# Editing a minibinder against a PadR-family protein

The target is a transcription regulator PadR N-terminal domain-containing protein, and the sequence here may cover just one domain of it. The binding site spans helices and neighbouring strands, mixing aromatic side chains with many positively charged ones.

Target sequence: MRHTLCVVHPMPTDTDIFESLRQELRRGTLILAVLAQLREERYGYSLRQALSGVGVEIDEGALYPMLRRLEAQGLLASEWREEDKRKKRFYQLSSEGRAVLARLADEWRAINAALEPLLEPAPSDGHQKG

Starting minibinder, 90 residues: SGLTPAQLENKIAELIWETAEQLMEKPEKAIEAAFEPKRQAIIAEYPGDGKYKERFEALEALMREKQAILDKESEKTFKEVKKIVRKALQ

Modelled complex:
Amino acid sequence: MRHTLCVVHPMPTDTDIFESLRQELRRGTLILAVLAQLREERYGYSLRQALSGVGVEIDEGALYPMLRRLEAQGLLASEWREEDKRKKRFYQLSSEGRAVLARLADEWRAINAALEPLLEPAPSDGHQKG
Amino acid sequence: SGLTPAQLENKIAELIWETAEQLMEKPEKAIEAAFEPKRQAIIAEYPGDGKYKERFEALEALMREKQAILDKESEKTFKEVKKIVRKALQ
């Protein structure tokens, strides 16, 4: 007979708790994804589509001012061009942005290496339950 | 007659982005014009010799202020454009 004091199911939520934490987690990787996609010149909408294609969803109202901030920080360059009878702004990494991306990618790899053993089930050193 | 629902959604999203980005050009230029004299005043007040930390901190604070205004304007503009596009599709 099983104990009635065991295990609490995850609370059913309207996505408040999990979604909030998921967004915090994904925000930490958003800058890296944006910079990586701008190794090549992109129209801002094309950038949003490219991010969505690798599973990064971001509201365009949040993406646009992020691009403007990164340019103000010297990590991006942009210019207006006419394409298909429309004025579009194209973005690309600056040379400083490329250097920062390389360093951030190294930092991301270091973070993953540090976290990977923490995410594994009990290690072989005897943290056994049961 | 050949657009999947996903292709239609992409065209709508592109229209929203394109429209909002063009609408942002004018307020962005106004924000830049308002902040550039403030930036120059900081540079003049803190010449490079011996005051690099004070200059850097003042410029960083100014940039943060400018960005907060831009963030608010962008949020408003994209929200308004989404609303307009939805109404037009009724």

The binder's first helix runs past target Y45 and Y64 and meets the strands bearing W80 and R86. Its second helix faces target G61, P65 and R69.

All structures and outcomes here come from computer prediction, and none has been measured. Each design is compared with the parent sequence, meaning the best one up to that point.

## Design 1

Q: How does the variant with E to F at position 14 bind, compared with the parent sequence?

A: It is predicted to bind about as well. On the binder's first helix, E14 rests against target Y45. The larger phenylalanine also reaches target Y43 and K88, while binder E21 loses its hydrogen bond to target Y91. The extra contact brings no net gain, and E14 stays.

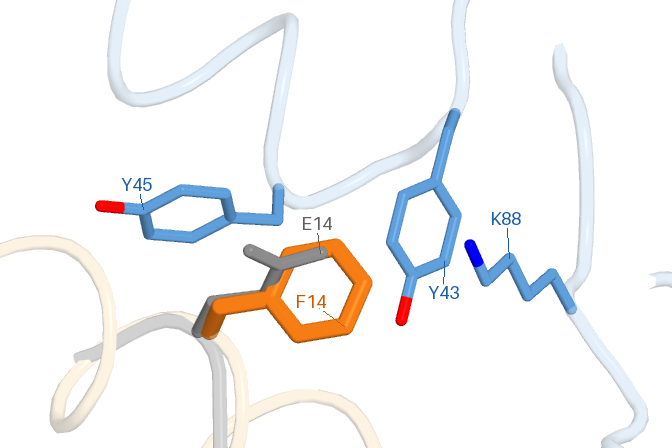
E to F at position 14, with the old side chain gray, the new one orange, and target Y43, Y45 and K88 blue. Throughout, dashed lines are the polar contacts of just the one model drawn; the description keeps to bonds found in a majority of the models.

## Design 2

Q: Would you keep or drop E to D at position 28?

A: Keep it; predicted binding improves. This first-helix residue retains its hydrogen bond to target Y64 and salt bridge to R68, but gives up packing against R68 and a salt bridge to R89. The contacts don't explain the gain, though glutamate may simply fit awkwardly here. D28 joins the parent sequence.

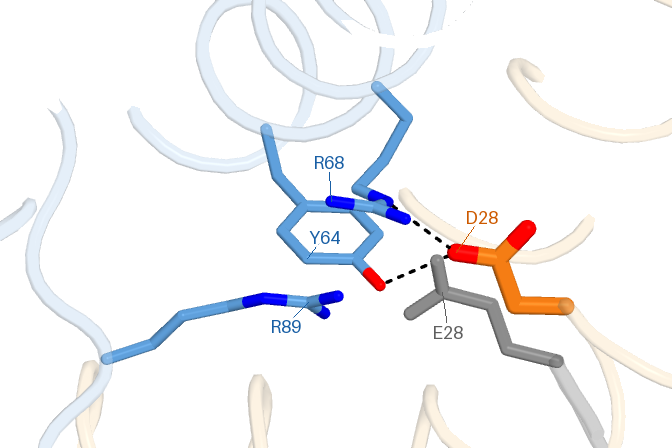
E to D at position 28, beside target Y64, R68 and R89.

## Design 3

Q: What do I to T at position 16 and E to I at position 18 do to the strength of the complex?

A: They strengthen it in the model. Both lie on the first helix, where position 16 only grazes target E60 before and after. Binder E18 forms salt bridges with target R86 and K88, whereas I18 nestles against those residues and target Y43. Arginine and lysine have long hydrocarbon stems, which may suit a nonpolar neighbour. Neither edit is tested alone, so the credit goes to the pair, and both carry forward.

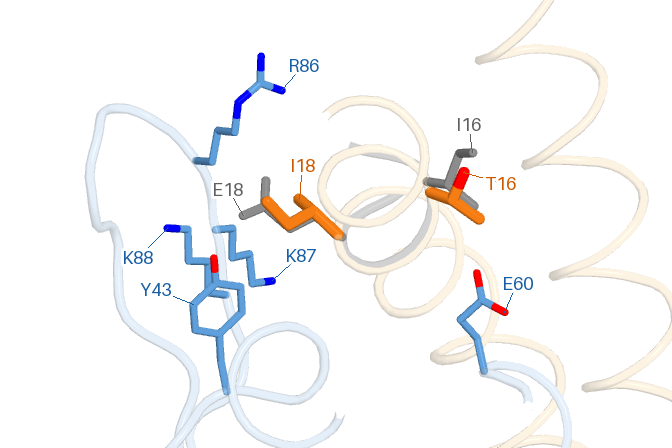
I to T at position 16 and E to I at position 18, with target Y43, E60, R86, K87 and K88.

## Design 4

Q: Does S to N at position 74 hurt or help binding?

A: It hurts predicted binding badly. On the second helix, S74 hydrogen-bonds to the backbone of target G61 and sits against P65. Asparagine loses that bond and meets target Y64 as well as P65. Binder Q67 and L70 also lose interactions with target P65, and binder I18 parts from target Y43. A plausible reading is that asparagine crowds a spot where the helices approach closely. S74 stays.

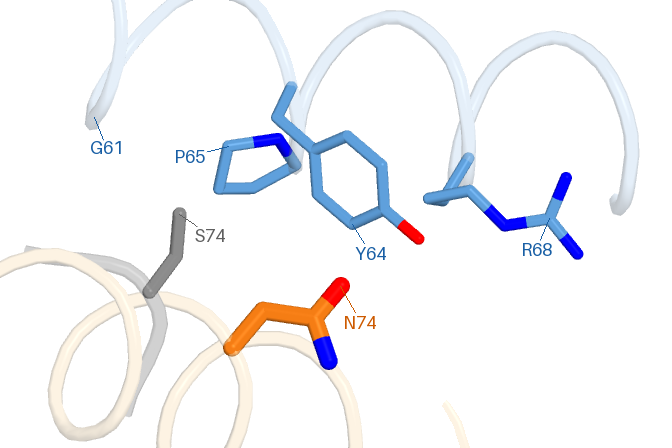
S to N at position 74, among target G61, Y64, P65 and R68.

## Design 5

Q: Before I order L to K at position 15 with F to L at position 78, does the pair hurt binding?

A: Yes, predicted binding suffers greatly. On the first helix, K15 puts a positive charge near target R86, which leucine only brushes. On the second, L78 still touches target E60 and Y64 but loses G61. Binder A13 and I18 lose contacts too. Charge repulsion, the missing ring or both could be responsible, and neither edit is kept.

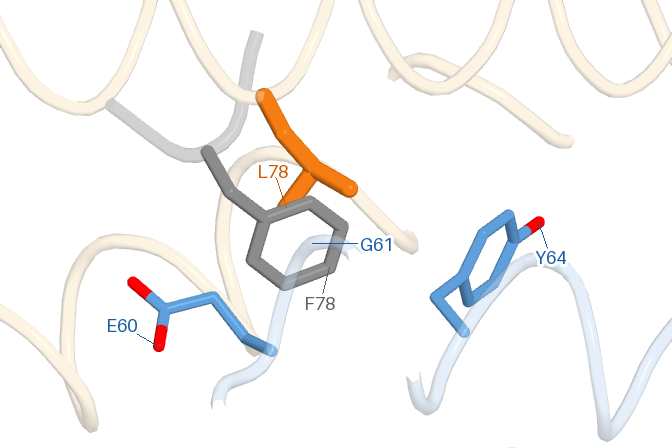
F to L at position 78, facing target E60, G61 and Y64.

## Design 6

Q: How does a variant with D to M at position 28 and S to T at position 74 compare with the parent sequence?

A: It is expected to bind much the same. M28 leans on target R68, without aspartate's salt bridge or its hydrogen bond to target Y64. T74 touches target G61, Y64 and P65 but lacks serine's hydrogen bond. Elsewhere, binder E25 gains a salt bridge and binder K82 loses one. The polar bonds at 28 and 74 look dispensable, although the edits could be offsetting each other. Neither is adopted.

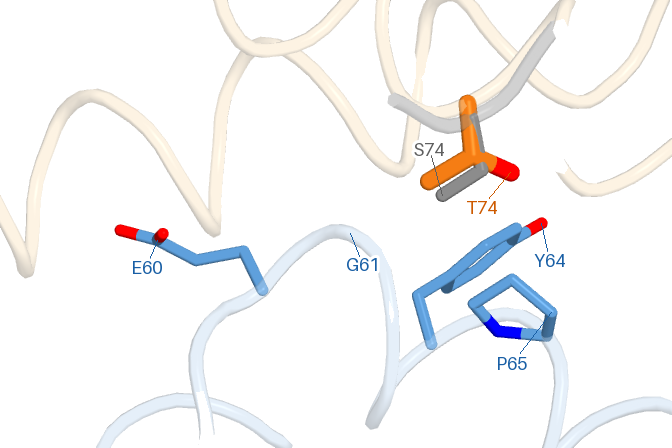
S to T at position 74, near target E60, G61, Y64 and P65.

## Design 7

Q: Would you keep or drop E to V at position 21?

A: Drop it; computed binding weakens. From the first helix, E21 lies against target Y64 and R89 and hydrogen-bonds to Y91. Valine keeps that packing and adds target W80, but cannot make the bond. Design 1 loses the same bond without penalty, so glutamate's length, or its negative charge near target R89, may also matter.

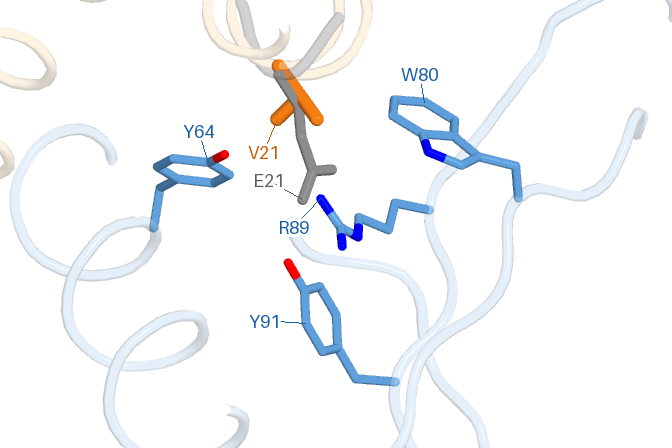
E to V at position 21, with target Y64, W80, R89 and Y91.

## Design 8

Q: What does Q to D at position 67 do to the strength of the complex?

A: Nothing notable, by prediction. On the second helix, Q67 hydrogen-bonds to the backbone of target P65 and touches R69. Aspartate keeps only the R69 contact and forms no salt bridge. The hydrogen bond appears to contribute little, and Q67 stays.

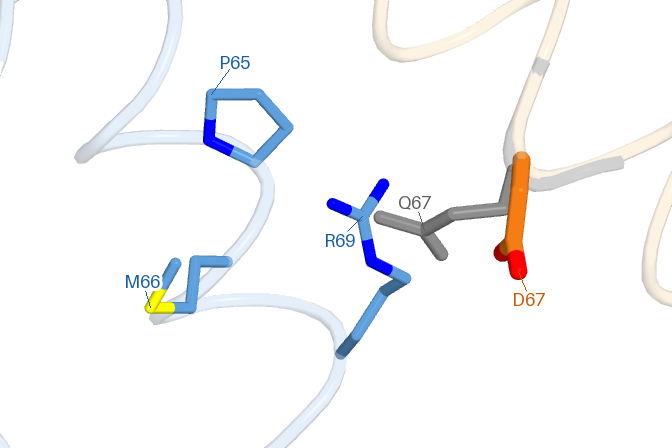
Q to D at position 67, beside target P65, M66 and R69.

## Design 9

Q: Does W to I at position 17 hurt or help binding?

A: Neither, in the model. W17 spreads from the first helix across target G44, Y45, E60, L63, Y64 and L67. Isoleucine reaches only G44, Y45 and E60, and binder E21 loses its interactions with target R89 and Y91. The contacts don't explain why this costs so little. The parent sequence keeps W17.

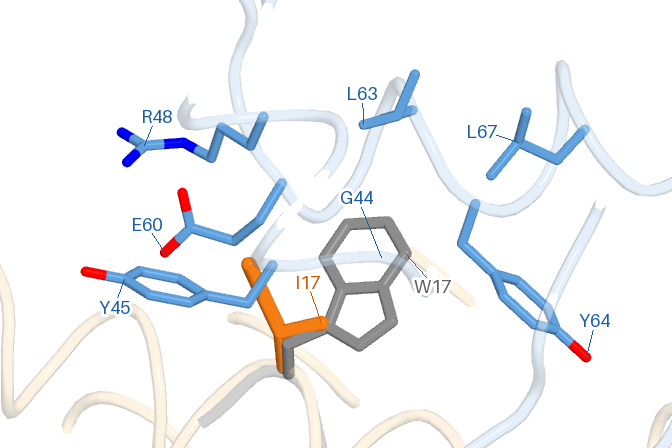
W to I at position 17, with target residues including Y45, E60, L63, Y64 and L67.

## Design 10

Q: Before W to D at position 17 goes on the order sheet, does it hurt binding?

A: No, it is predicted to be essentially neutral. Of tryptophan's partners, aspartate retains only target Y45, and binder E21 again loses target R89 and Y91. A new salt bridge to target R48 might compensate, but isoleucine manages without one, so the position may just be tolerant. W17 remains.

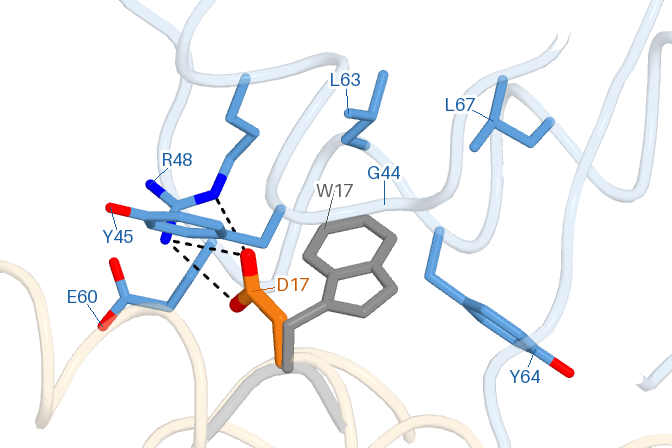
W to D at position 17, with target residues including Y45, R48, E60 and Y64.

## Design 11

Q: How does the variant with L to F at position 15 bind, relative to the parent sequence?

A: Its modelled binding is about the same. Leucine skims target R86, while phenylalanine settles against it. Aromatic rings often pair well with arginine, but this fuller contact brings no clear benefit, and L15 stays.

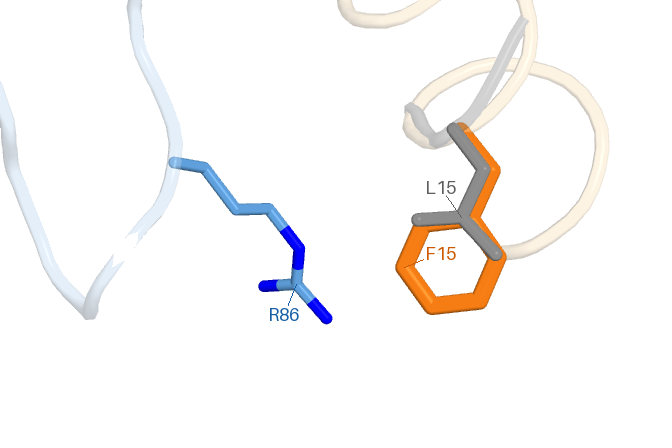
L to F at position 15, next to target R86.

## Design 12

Q: Would you keep or drop Q to F at position 67?

A: Either way; predicted binding hardly shifts. The ring gives up the hydrogen bond to target P65 and lies across target R68, R69 and A72. Since a small acid fares similarly, this position seems to ask little of its side chain. Q67 is retained.

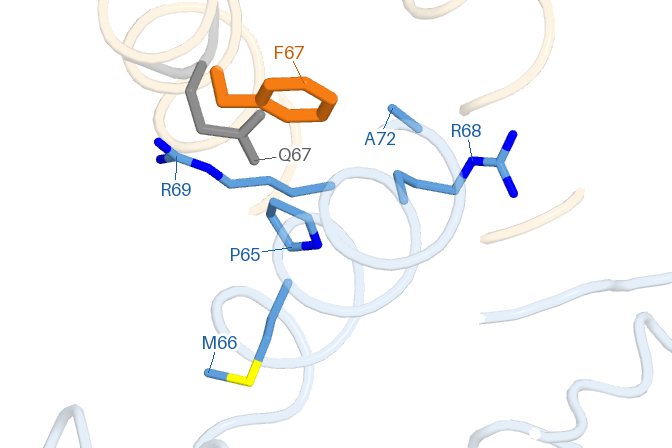
Q to F at position 67, alongside target P65, M66, R68, R69 and A72.

## Design 13

Q: What does D to L at position 71 do to the strength of the complex?

A: It is predicted to strengthen it. On the second helix, D71 touches target P65, and leucine covers both P65 and A62. These small nonpolar residues offer a charge no partner, so a hydrophobic side chain probably suits them better. Binder E25 also gains a hydrogen bond to target W80, while binder M63 and E75 meet target R69 and G61, respectively. L71 enters the parent sequence.

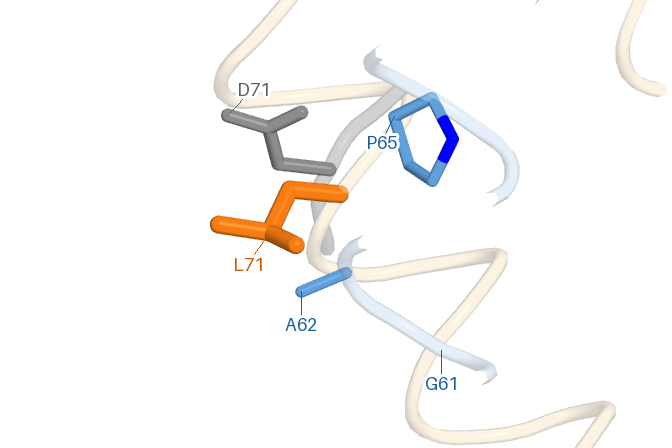
D to L at position 71, facing target G61, A62 and P65.

## Design 14

Q: Does S to D at position 74 hurt or help binding?

A: It hurts, and the predicted loss is large. Aspartate touches target Y64 and P65 and even forms a salt bridge with R68, but the hydrogen bond to target G61 goes. Binder E14, I18 and Q22 lose interactions as well. Aspartate and asparagine are similar in shape, and threonine is tolerated without the bond in design 6, so poor fit is the likelier cause. S74 stays.

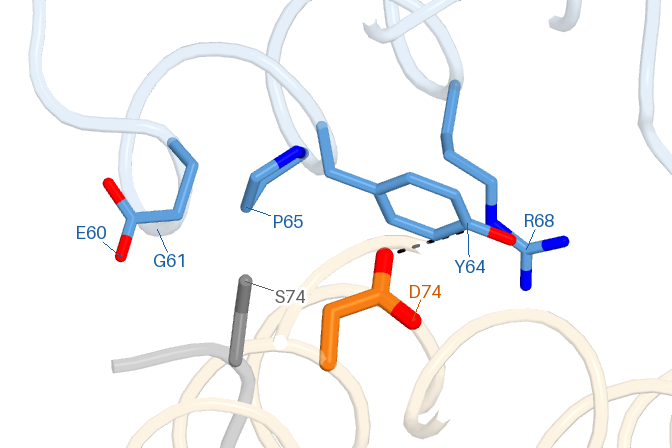
S to D at position 74, among target E60, G61, Y64, P65 and R68.

## Design 15

Q: Before I order G to A at position 50, does it hurt binding?

A: No, the computed effect is essentially neutral. This position lies in a binder loop, where neither residue makes lasting contact with the target. The edit is not carried forward.

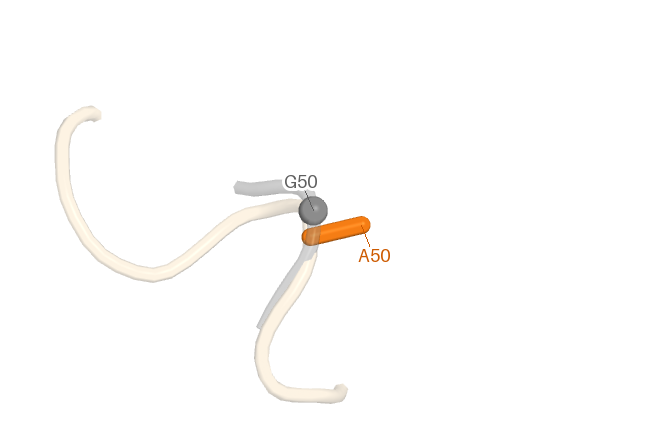
G to A at position 50, with no target residue close enough to draw.

## Design 16

Q: How does a variant with A to K at position 44 and Q to M at position 67 compare with the parent sequence?

A: It is predicted to bind about equally well. Position 44, on the binder's first helix, has no persistent target contact with either side chain. M67 stays against target R69 but cannot donate a hydrogen bond to P65. Neither edit is kept.

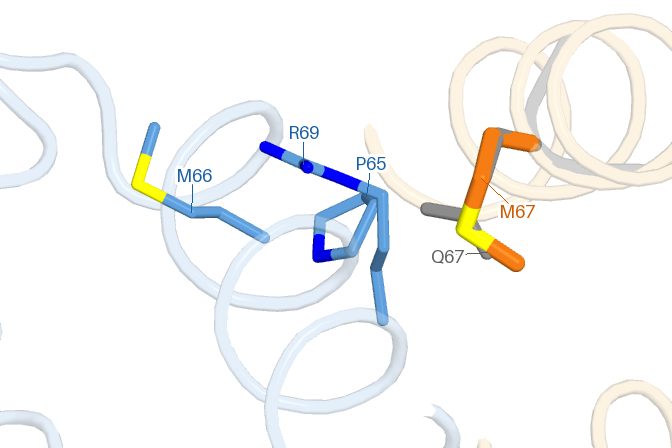
Q to M at position 67, near target P65, M66 and R69.

## Design 17

Q: Would you keep or drop Q to M at position 67 on its own?

A: Either way; expected binding holds steady. Methionine again touches target R69 without the backbone bond. This suggests that design 16 combines two neutral edits, with no hidden trade-off between them. Q67 remains.

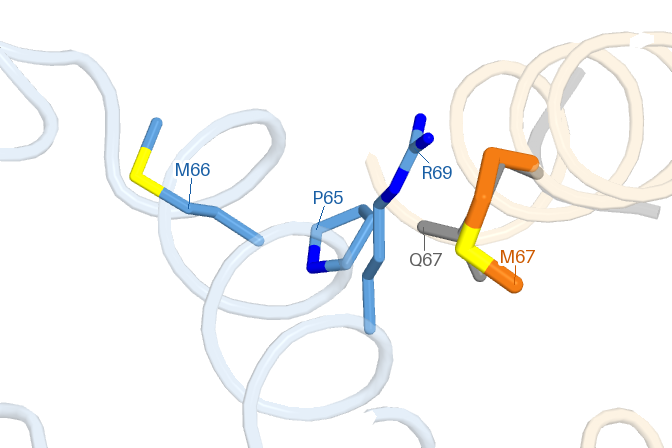
Q to M at position 67, with target P65, M66 and R69.

## Design 18

Q: What does E to Y at position 25 do to the strength of the complex?

A: Nothing notable in the prediction. On the first helix, E25 rests against target W80 and hydrogen-bonds to it. Tyrosine could in principle stack with tryptophan, but here it makes no consistent target contact. The original interaction seems expendable, though E25 stays.

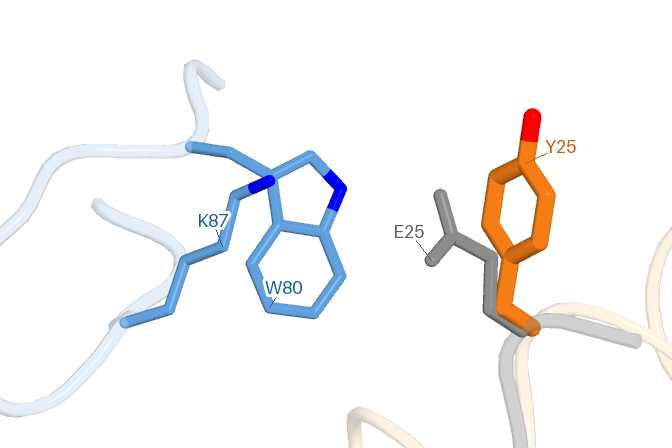
E to Y at position 25, with target W80 and K87.

## Design 19

Q: Does D to S at position 28 hurt or help binding?

A: Neither, as modelled. Serine only grazes target Y64 and R68, losing aspartate's hydrogen bond and salt bridge. Binder E25 gains a salt bridge to target R89, as in design 6, which may compensate. The gain in design 2 may therefore owe more to removing glutamate than to adding aspartate. D28 is retained.

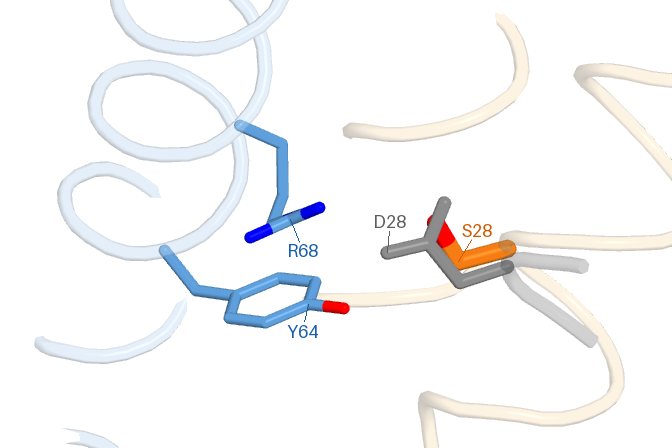
D to S at position 28, beside target Y64 and R68.

## The best design

Design 13 ranks highest, with far better predicted binding than the start. It carries I to T at position 16, E to I at position 18, E to D at position 28 and D to L at position 71.

Final sequence: SGLTPAQLENKIAELTWITAEQLMEKPDKAIEAAFEPKRQAIIAEYPGDGKYKERFEALEALMREKQAILLKESEKTFKEVKKIVRKALQ

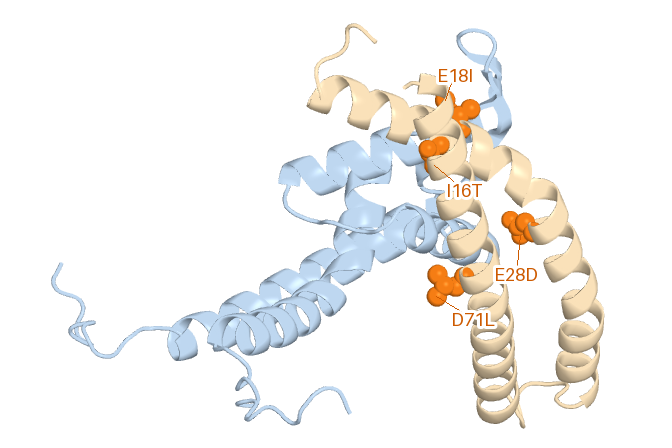
The whole final complex, with the target pale blue, the binder pale orange and side chains that differ from the start as orange spheres.

## What this target wants from a binder

On the binder's second helix, the predictions favor a close fit around target G61, A62 and P65, with hydrophobic leucine at position 71 and a small side chain at 74. Serine suits 74, and threonine is tolerated alongside M28, but asparagine and aspartate are best avoided.

On the first helix, they favor glutamate over valine at 21, facing target R89 and Y91. They also favor nonpolar I18, tested together with T16, against target Y43, R86 and K88. At binder position 28, aspartate beats glutamate, and serine does about as well as aspartate. Keep binder 15 uncharged and 78 aromatic as a precaution, since K15 with L78 sharply weakens predicted binding.

Binder positions 14, 17, 25 and 67 all touch the target, yet the edits tried there leave predicted binding about level. Even a contact as broad as that of binder W17 can be replaceable, while small S74 leaves little room for change.